Target, a DUF6883 domain-containing protein from unclassified Synechococcales: MYLQNAIIEPRKLGGYLLDLDHPQGMGKCIYLMRAGFRPEEPEVLEQAILRLVASVEAVYDGEDSGRFFYSVTGPIYGPLNVVGAKTIWEMNNDEPRLYDFRFVTLKPRQRWK

Starting antibody Fv, heavy (HC) and light (LC) variable domains: VH: QVQLQESGPGLVAPSQSLSITCTVSGFPLKNFPVNWVRQPPGKGLEWLGMIDYDDTELYNSALKSRLSISKDNSKSQVFLKMNSLHTDDTARYYCARMKDEAFDYWGQGTTLTVSS VL: DIVLTQSPASLSASVGETVTITCRASGNVRDKLAWYQQKQGKSPQLLVYYATNLADGVPSRFSGSGSGTQYSLKINSLQPEDFGSYYCQHSQSLPYTFGGGTKLEIK

Predicted structure:
């Protein structure tokens, strides 16, 4: 299944994935900067993650209190290089007509094949 | 339903070691950090450390030399070990899931008494 | 270490009143500030995360506000079940720290 209505909260980009001062995010930031992503341009990373979600089918990745999790694994194309990642998404069915999938975290995958 | 539950020895002598197990259910442990927090009787909360989804361990530097956190994703368990116990380590010990920069689910806690 | 100073340390109020608890940080925590309620003998429960977002299932009479080094938790129309202790906590940098707590008592 391809994820529909994938949403990345802005704080997940600038306040986590691209934040060198974030205790859990610093390693991810360093990893993503190797692909050319920069803290001052979080929209570039957002579009690269959404491109992955549009191109690779999601895999079921567990349940939390009736909320379902999905993963999408593959290449993240940056301005300077490509890096592999597994992205984790939470299905939210609060929207009456559509399911939303909210970004949870990104796990570096140096080899994703 | 998300649940975390701590289990530990209850009473331990000074200079001995503590081992507490946090058993989780209702969420994939591999995708969420789990933190350890303690609360001495009648006092506030102190963060001890965490283990991230990629097994990265982060510790409160004041306690780092005595602490070890590990996990087993297949058993849905997180482990806290603390060496060289003092009476000041008497507290209720919690494990908590981290989501969105906060601790959204806590266990009920387990009481450790360090008494000579 | 970033120190969180809560005030007041204790507070008495009547059902139906509005109360505000403040949390001052010794350094900028960039909205990475959470609020917890702890009832006697129970574990903490998340009320607010990222300074202003209500956790799932938390009544709308609770609200968080603030930025930088100054944050507040507001409880409108206090209910009997709201008494207990309240803690702020930051996740900006290590170690994560908690405020000293505010004990809310019902008159």
């Amino acid at each position: 299944m391809y994820l529909q209505n994938a949403i990345i909260e802005p704080r997940k980009l600038g306040g986590y994935l691209l934040d060198l001062d974030h205790p859990q995010g610093m390693g991810k930031c360093i990893y993503l900067m190797r692909a050319g992503f920069r803290p001052e341009e979080p929209e570039v990373l957002e579009q690269a993650i959404l491109r992955l979600v549009a191109s690779v089918e999601a895999v079921y990745d567990g349940e939390d209190s009736g909320r379902f999790f999905y993963s999408v694994t593959g290449p993240i194309y940056g301005p300077l290089n490509v890096v592999g990642a597994k992205t984790i998404w939470e299905m939210n069915n609060d929207e009456p007509r559509l399911y939303d999938f909210r970004f949870v975290t990104l796990k570096p995958r140096q080899r994703w094949k | 339903q998300v649940q975390l539950q701590e289990s530990g020895p209850g009473l331990v002598a000074p200079s001995q070691s503590l081992s507490i197990t946090c058993t989780v259910s209702g969420f994939p442990l591999k995708n969420f950090p789990v933190n350890w927090v303690r609360q001495p009787p009648g006092k506030g909360l102190e963060w001890l450390g965490m283990i991230d989804y990629d097994d990265t361990e982060l510790y409160n530097s004041a306690l780092k030399s005595r602490l070890s956190i590990s996990k087993d994703n297949s058993k849905s368990q997180v482990f806290l070990k603390m060496n060289s116990l003092h009476t000041d380590d008497t507290a209720r010990y919690y494990c908590a899931r981290m989501k969105d920069e906060a601790f959204d689910y806590w266990g009920q806690g387990t009481t450790l008494t360090v008494s000579s | 270490d970033i120190v969180l100073t809560q005030s007041p340390a204790s507070l008495s109020a009547s059902v139906g009143e509005t109360v505000t608890i403040t949390c001052r940080a010794s350094g900028n925590v960039r909205d990475k500030l959470a609020w917890y309620q702890q009832k006697q003998g129970k574990s903490p429960q998340l009320l607010v995360y990222y300074a202003t977002n209500l956790a799932d299932g938390v009544p709308s009479r609770f609200s968080g506000s603030g930025s930088g080094t100054q944050y507040s938790l507001k409880i409108n129309s206090l209910q009997p079940e709201d008494f207990g202790s309240y803690y702020c906590q930051h996740s900006q940098s290590l170690p994560y720290t908690f405020g000293g707590g505010t004990k809310l008592e019902i008159k």

The site spans a strand surface that mixes charges (D61, D64, K107) with nonpolar residues (F69, I88), helical positions including R11 and K28, and a loop running through D19, H22, P23 and Q24. Numbering is sequential along each chain. Binder residues carry HC or LC, and unprefixed residues belong to the target. All structures, and all increases, decreases and neutral effects, are computational estimates rather than measurements. Each trial is built on and compared with the template, the best design so far.

In the first trial, LC Y96F probably impairs binding, according to the prediction. This CDR-L3 tyrosine only grazes P23 and Q24, yet without its hydroxyl the binder cannot be placed with confidence. Such faint contacts do not explain the loss, and the tyrosine stays.

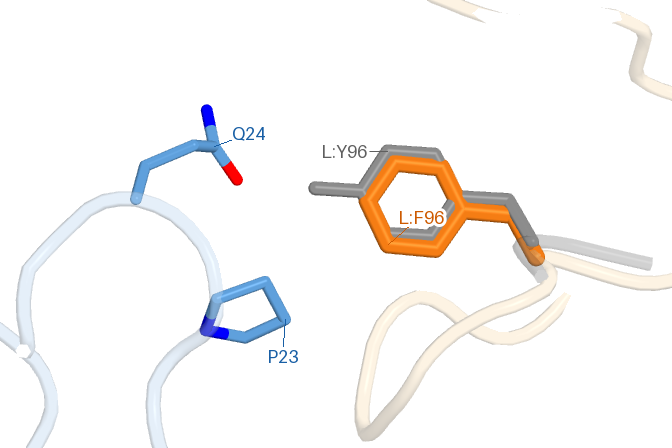
LC Y96F beside P23 and Q24, with the old side chain gray, the new one orange and target residues blue. Here and below, any dashes link polar atoms that lie close in one sampled model; the discussion ignores those that don't recur across predictions.

Provided LC Y50V is the only change, the binder's grip is expected to hold steady. Valine rests against R11 from CDR-L2 as tyrosine does, and HC D100 also comes to lie against R11. An aromatic ring seems dispensable here, but the template is unchanged.

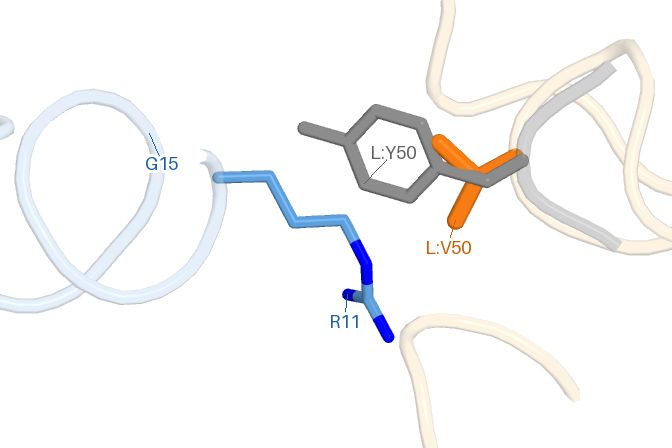
LC Y50V with R11 and G15.

Bearing HC K30D + LC K32R, the binder is predicted to bind more strongly. In CDR-H1, HC D30 gives up the lysine's salt bridge to D61 but keeps the backbone hydrogen bond to K107. In CDR-L1, LC R32 preserves the salt bridge to D19 and the hydrogen bond to the G15 backbone, and adds packing against G15. Elsewhere, HC D100 pairs with R102 and HC Y105 bonds to S65, while HC Y53 loses its hydrogen bonds. Neither change can be credited alone, and both enter the template.

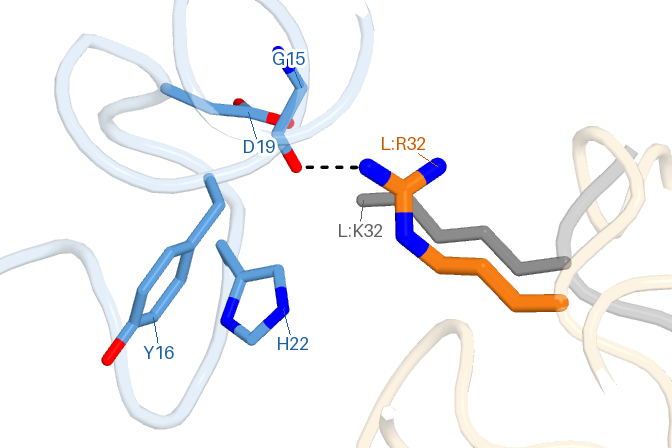
LC K32R with G15, Y16, D19 and H22.

After LC L94V, the computed affinity is about the same. Leucine and valine both sit against P23 from CDR-L3, so the smaller side chain apparently suffices to meet the proline ring. The template keeps leucine.

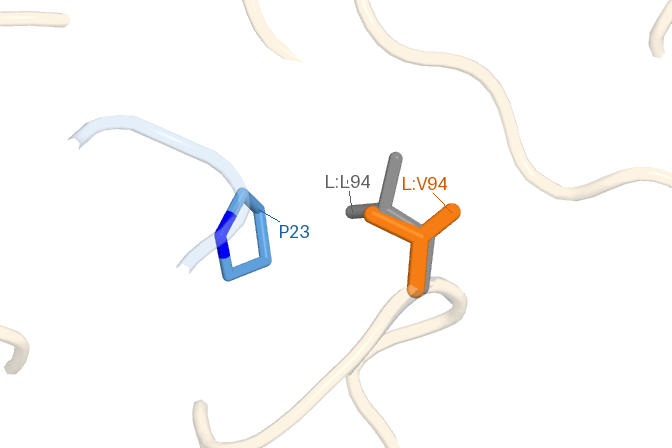
LC L94V beside P23.

Here HC N31L + LC S93L sharply lowers predicted binding. In the template, HC N31 hydrogen-bonds to D61 and K107, while LC S93 just brushes P23. The variant has no reliable modelled placement. Leaving charged target residues facing a leucine is a plausible cost, though the CDR-L3 change could also be responsible. Both are dropped.

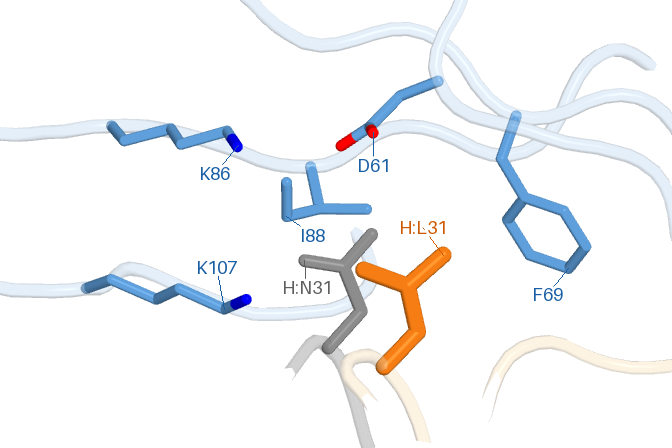
HC N31L with D61, F69, K86, I88 and K107.

The modelled complex with HC E101D holds together much more tightly than the template's. Like glutamate, the aspartate in CDR-H3 hydrogen-bonds to H22 and lies against it. LC Y96 gains a hydrogen bond to Q24, HC D100 no longer sits near the like-charged E9, and HC F32 leaves F69. Shortening the side chain by one carbon may let the target loop settle better against both chains. This becomes the template.

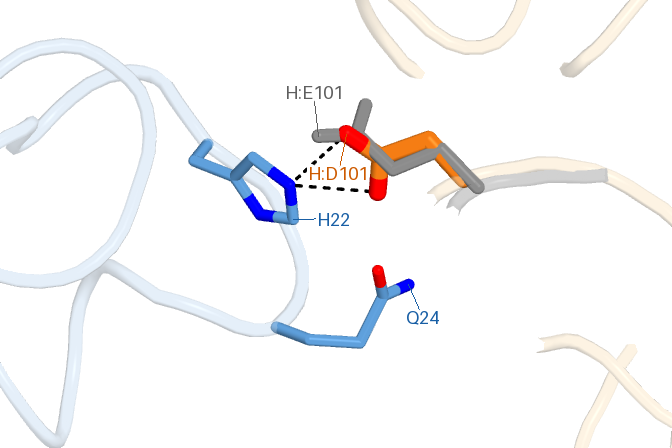
HC E101D with H22 and Q24.

HC F32Y + HC D101P probably impairs binding severely, going by the model. In the template, HC F32 contacts V104 and HC D101 bonds to H22, but no dependable arrangement emerges for the variant. Proline removes the carboxylate and constrains the CDR-H3 backbone, while tyrosine adds a hydroxyl near a nonpolar contact. Either could be at fault, and neither is kept.

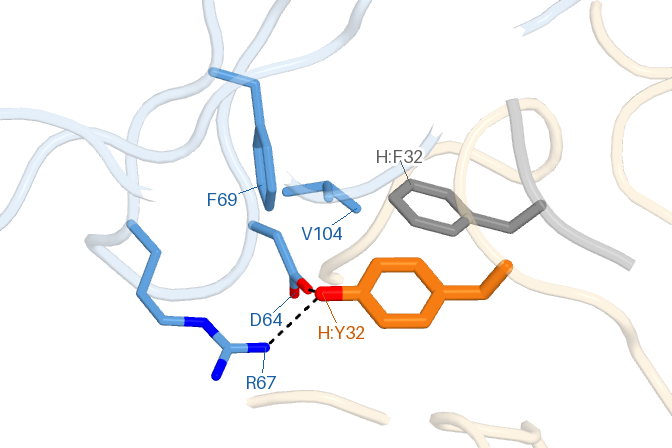
HC F32Y with D64, R67, F69 and V104.

With HC M50I present, the predicted hold on the target stays about level. Isoleucine lies against Q24 from CDR-H2 just as methionine does, suggesting that either nonpolar shape serves. The template stands.

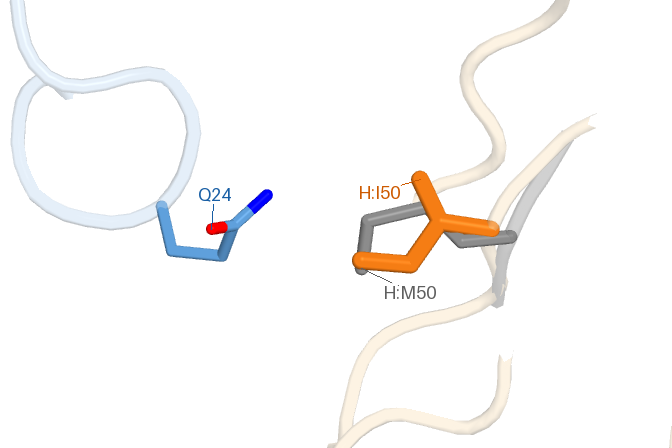
HC M50I beside Q24.

Bearing HC M50I + HC Y53E, the binder is computed to bind more strongly. HC I50 now hardly reaches Q24. HC E53 retains the tyrosine's packing on K107 and adds a salt bridge to K28 and a hydrogen bond to T105. Neighbouring HC D54 also pairs with K28, and HC F32 returns to F69, although HC N31 loses its bond to K107. Since HC M50I alone is neutral, the gain likely comes from placing an acid among these lysines. Both changes are carried forward.

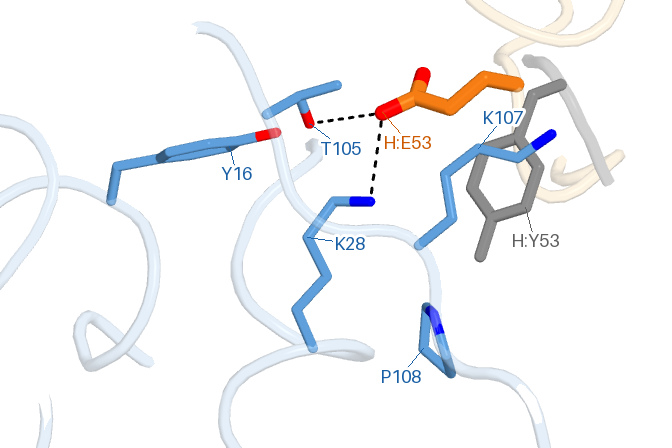
HC Y53E with Y16, K28, T105, K107 and P108.

After HC N31Y, the expected affinity is essentially unchanged. Asparagine bonds to D61 and K86 and touches I88. Tyrosine keeps a hydrogen bond to D61 and spreads over D61, F69 and I88, but the K86 bond goes, as do the salt bridges from HC D30 to K107 and R109. Added packing may offset the lost polar contacts. Asparagine stays.

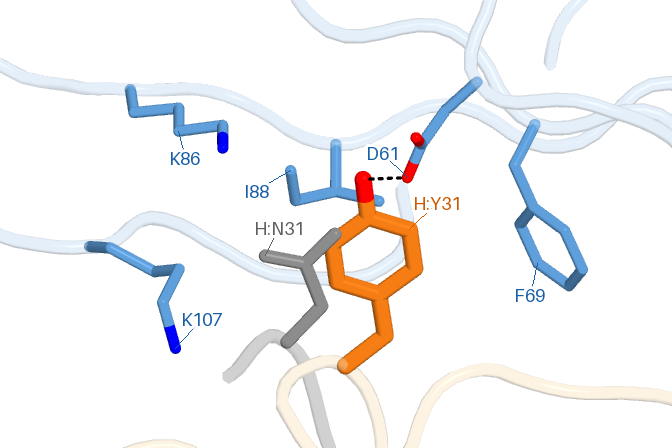
HC N31Y with D61, F69, K86, I88 and K107.

Here HC D54I + LC Y96P lowers computed binding. HC I54 trades the salt bridge with K28 for packing on K107. LC P96 loses the hydrogen bond to Q24 and makes no lasting contact with the target. Each change removes a polar interaction, so the cost cannot be assigned to one, and both are discarded.

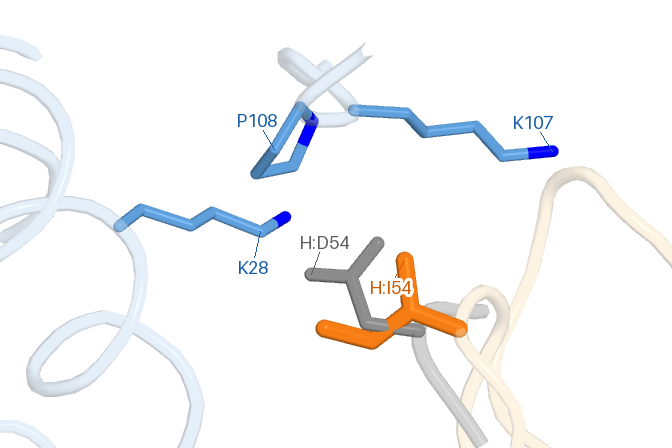
HC D54I with K28, K107 and P108.

The complex with HC Y105F is predicted to be about as tight as the template's. Removing this CDR-H3 hydroxyl ends the hydrogen bond to S65 and leaves the ring skimming D64 and S65. That bond seems to contribute little, perhaps because water can replace it. The template retains tyrosine.

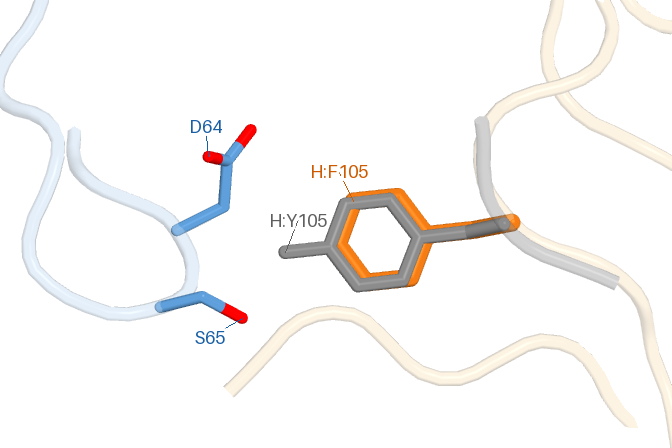
HC Y105F with D64 and S65.

HC D30R + HC D100N probably makes little difference to modelled binding. HC R30 exchanges salt bridges to K107 and R109 for pairing with D61, keeps the backbone bond to K107, and comes close to the like-charged K86. HC N100 gives up salt bridges to K12 and R102 but escapes repulsion from E90. Both positions face mixed charges, so gains and losses may cancel. Neither change is adopted.

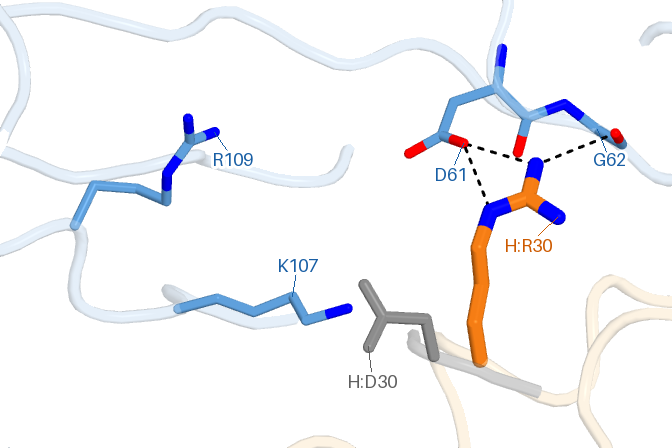
HC D30R with D61, G62, K107 and R109.

With LC Y50S present, the binder's hold is expected to loosen. Serine scarcely reaches R11, and a new salt bridge from HC D100 to R11 does not make up the loss. HC K99 also loses its packing on F69. Since valine is tolerated on an earlier template, this position seems to need enough nonpolar bulk to lie along the arginine. Tyrosine remains.

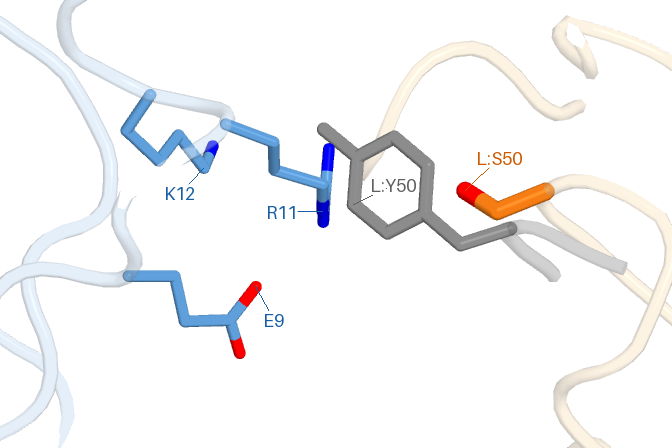
LC Y50S with E9, R11 and K12.

Bearing LC Y49E + LC L94M, the binder is predicted to bind less strongly. Framework residue LC Y49 has no stable target contact, whereas glutamate there forms a salt bridge with R11. LC M94 meets P23 as leucine does, and HC N31 loses its bond to K86. These contacts do not readily explain the decline or show which change causes it. Neither is kept.

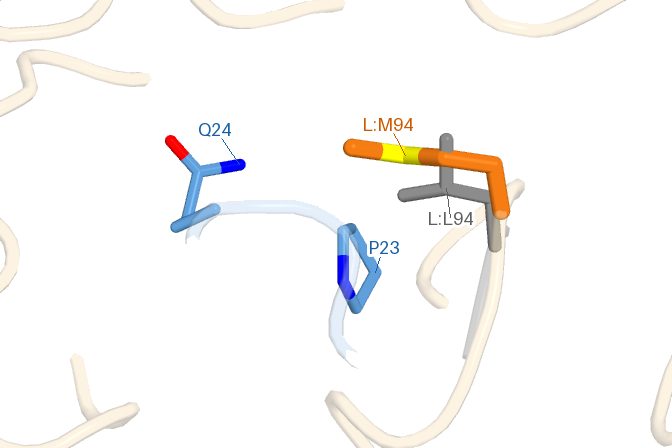
LC L94M with P23 and Q24.

The best design overall carries HC K30D + HC M50I + HC Y53E + HC E101D + LC K32R. It is predicted to bind far more strongly than the starting Fv, with a confidently modelled interface.

Final sequence: VH: QVQLQESGPGLVAPSQSLSITCTVSGFPLDNFPVNWVRQPPGKGLEWLGIIDEDDTELYNSALKSRLSISKDNSKSQVFLKMNSLHTDDTARYYCARMKDDAFDYWGQGTTLTVSS VL: DIVLTQSPASLSASVGETVTITCRASGNVRDRLAWYQQKQGKSPQLLVYYATNLADGVPSRFSGSGSGTQYSLKINSLQPEDFGSYYCQHSQSLPYTFGGGTKLEIK

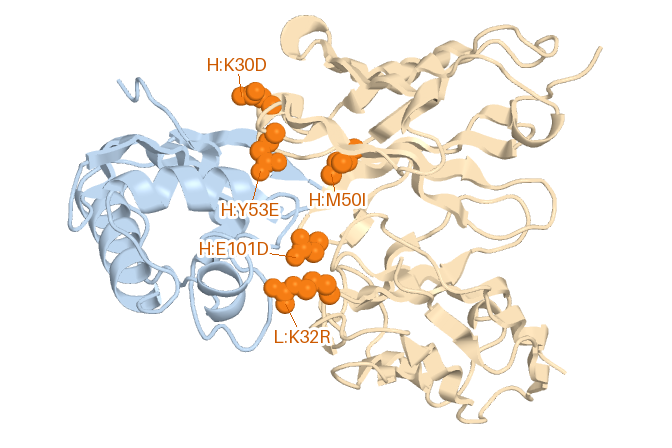
The whole final complex, with the target pale blue, the binder pale orange and side chains that differ from the start as orange spheres.

For this target, the predictions most clearly favor a short acid at HC 101 against H22 and an acid at HC 53 facing K28, T105 and K107, with HC D54 alongside. They also favor tyrosine at LC 96, whose hydroxyl reaches Q24, and a side chain at LC 50 large enough to pack on R11. HC D30 and LC R32 are supported as a pair. At HC 31, asparagine and tyrosine both serve, and both can hydrogen-bond to D61. HC F32 covers F69, while salt bridges from HC R97 to D64, HC K99 to E90, LC R30 to D19 and LC D56 to R67 complete the modelled interface, though no trial tests those bridges directly.

There is latitude for methionine or isoleucine at HC 50, leucine or valine at LC 94, and tyrosine or phenylalanine at HC 105. The predictions argue against serine at LC 50 and phenylalanine at LC 96. Proline at HC 101 or LC 96, leucine at HC 31 and isoleucine at HC 54 also merit caution, although each appears only alongside another change. An added salt bridge to R11 is not in itself enough to raise predicted binding.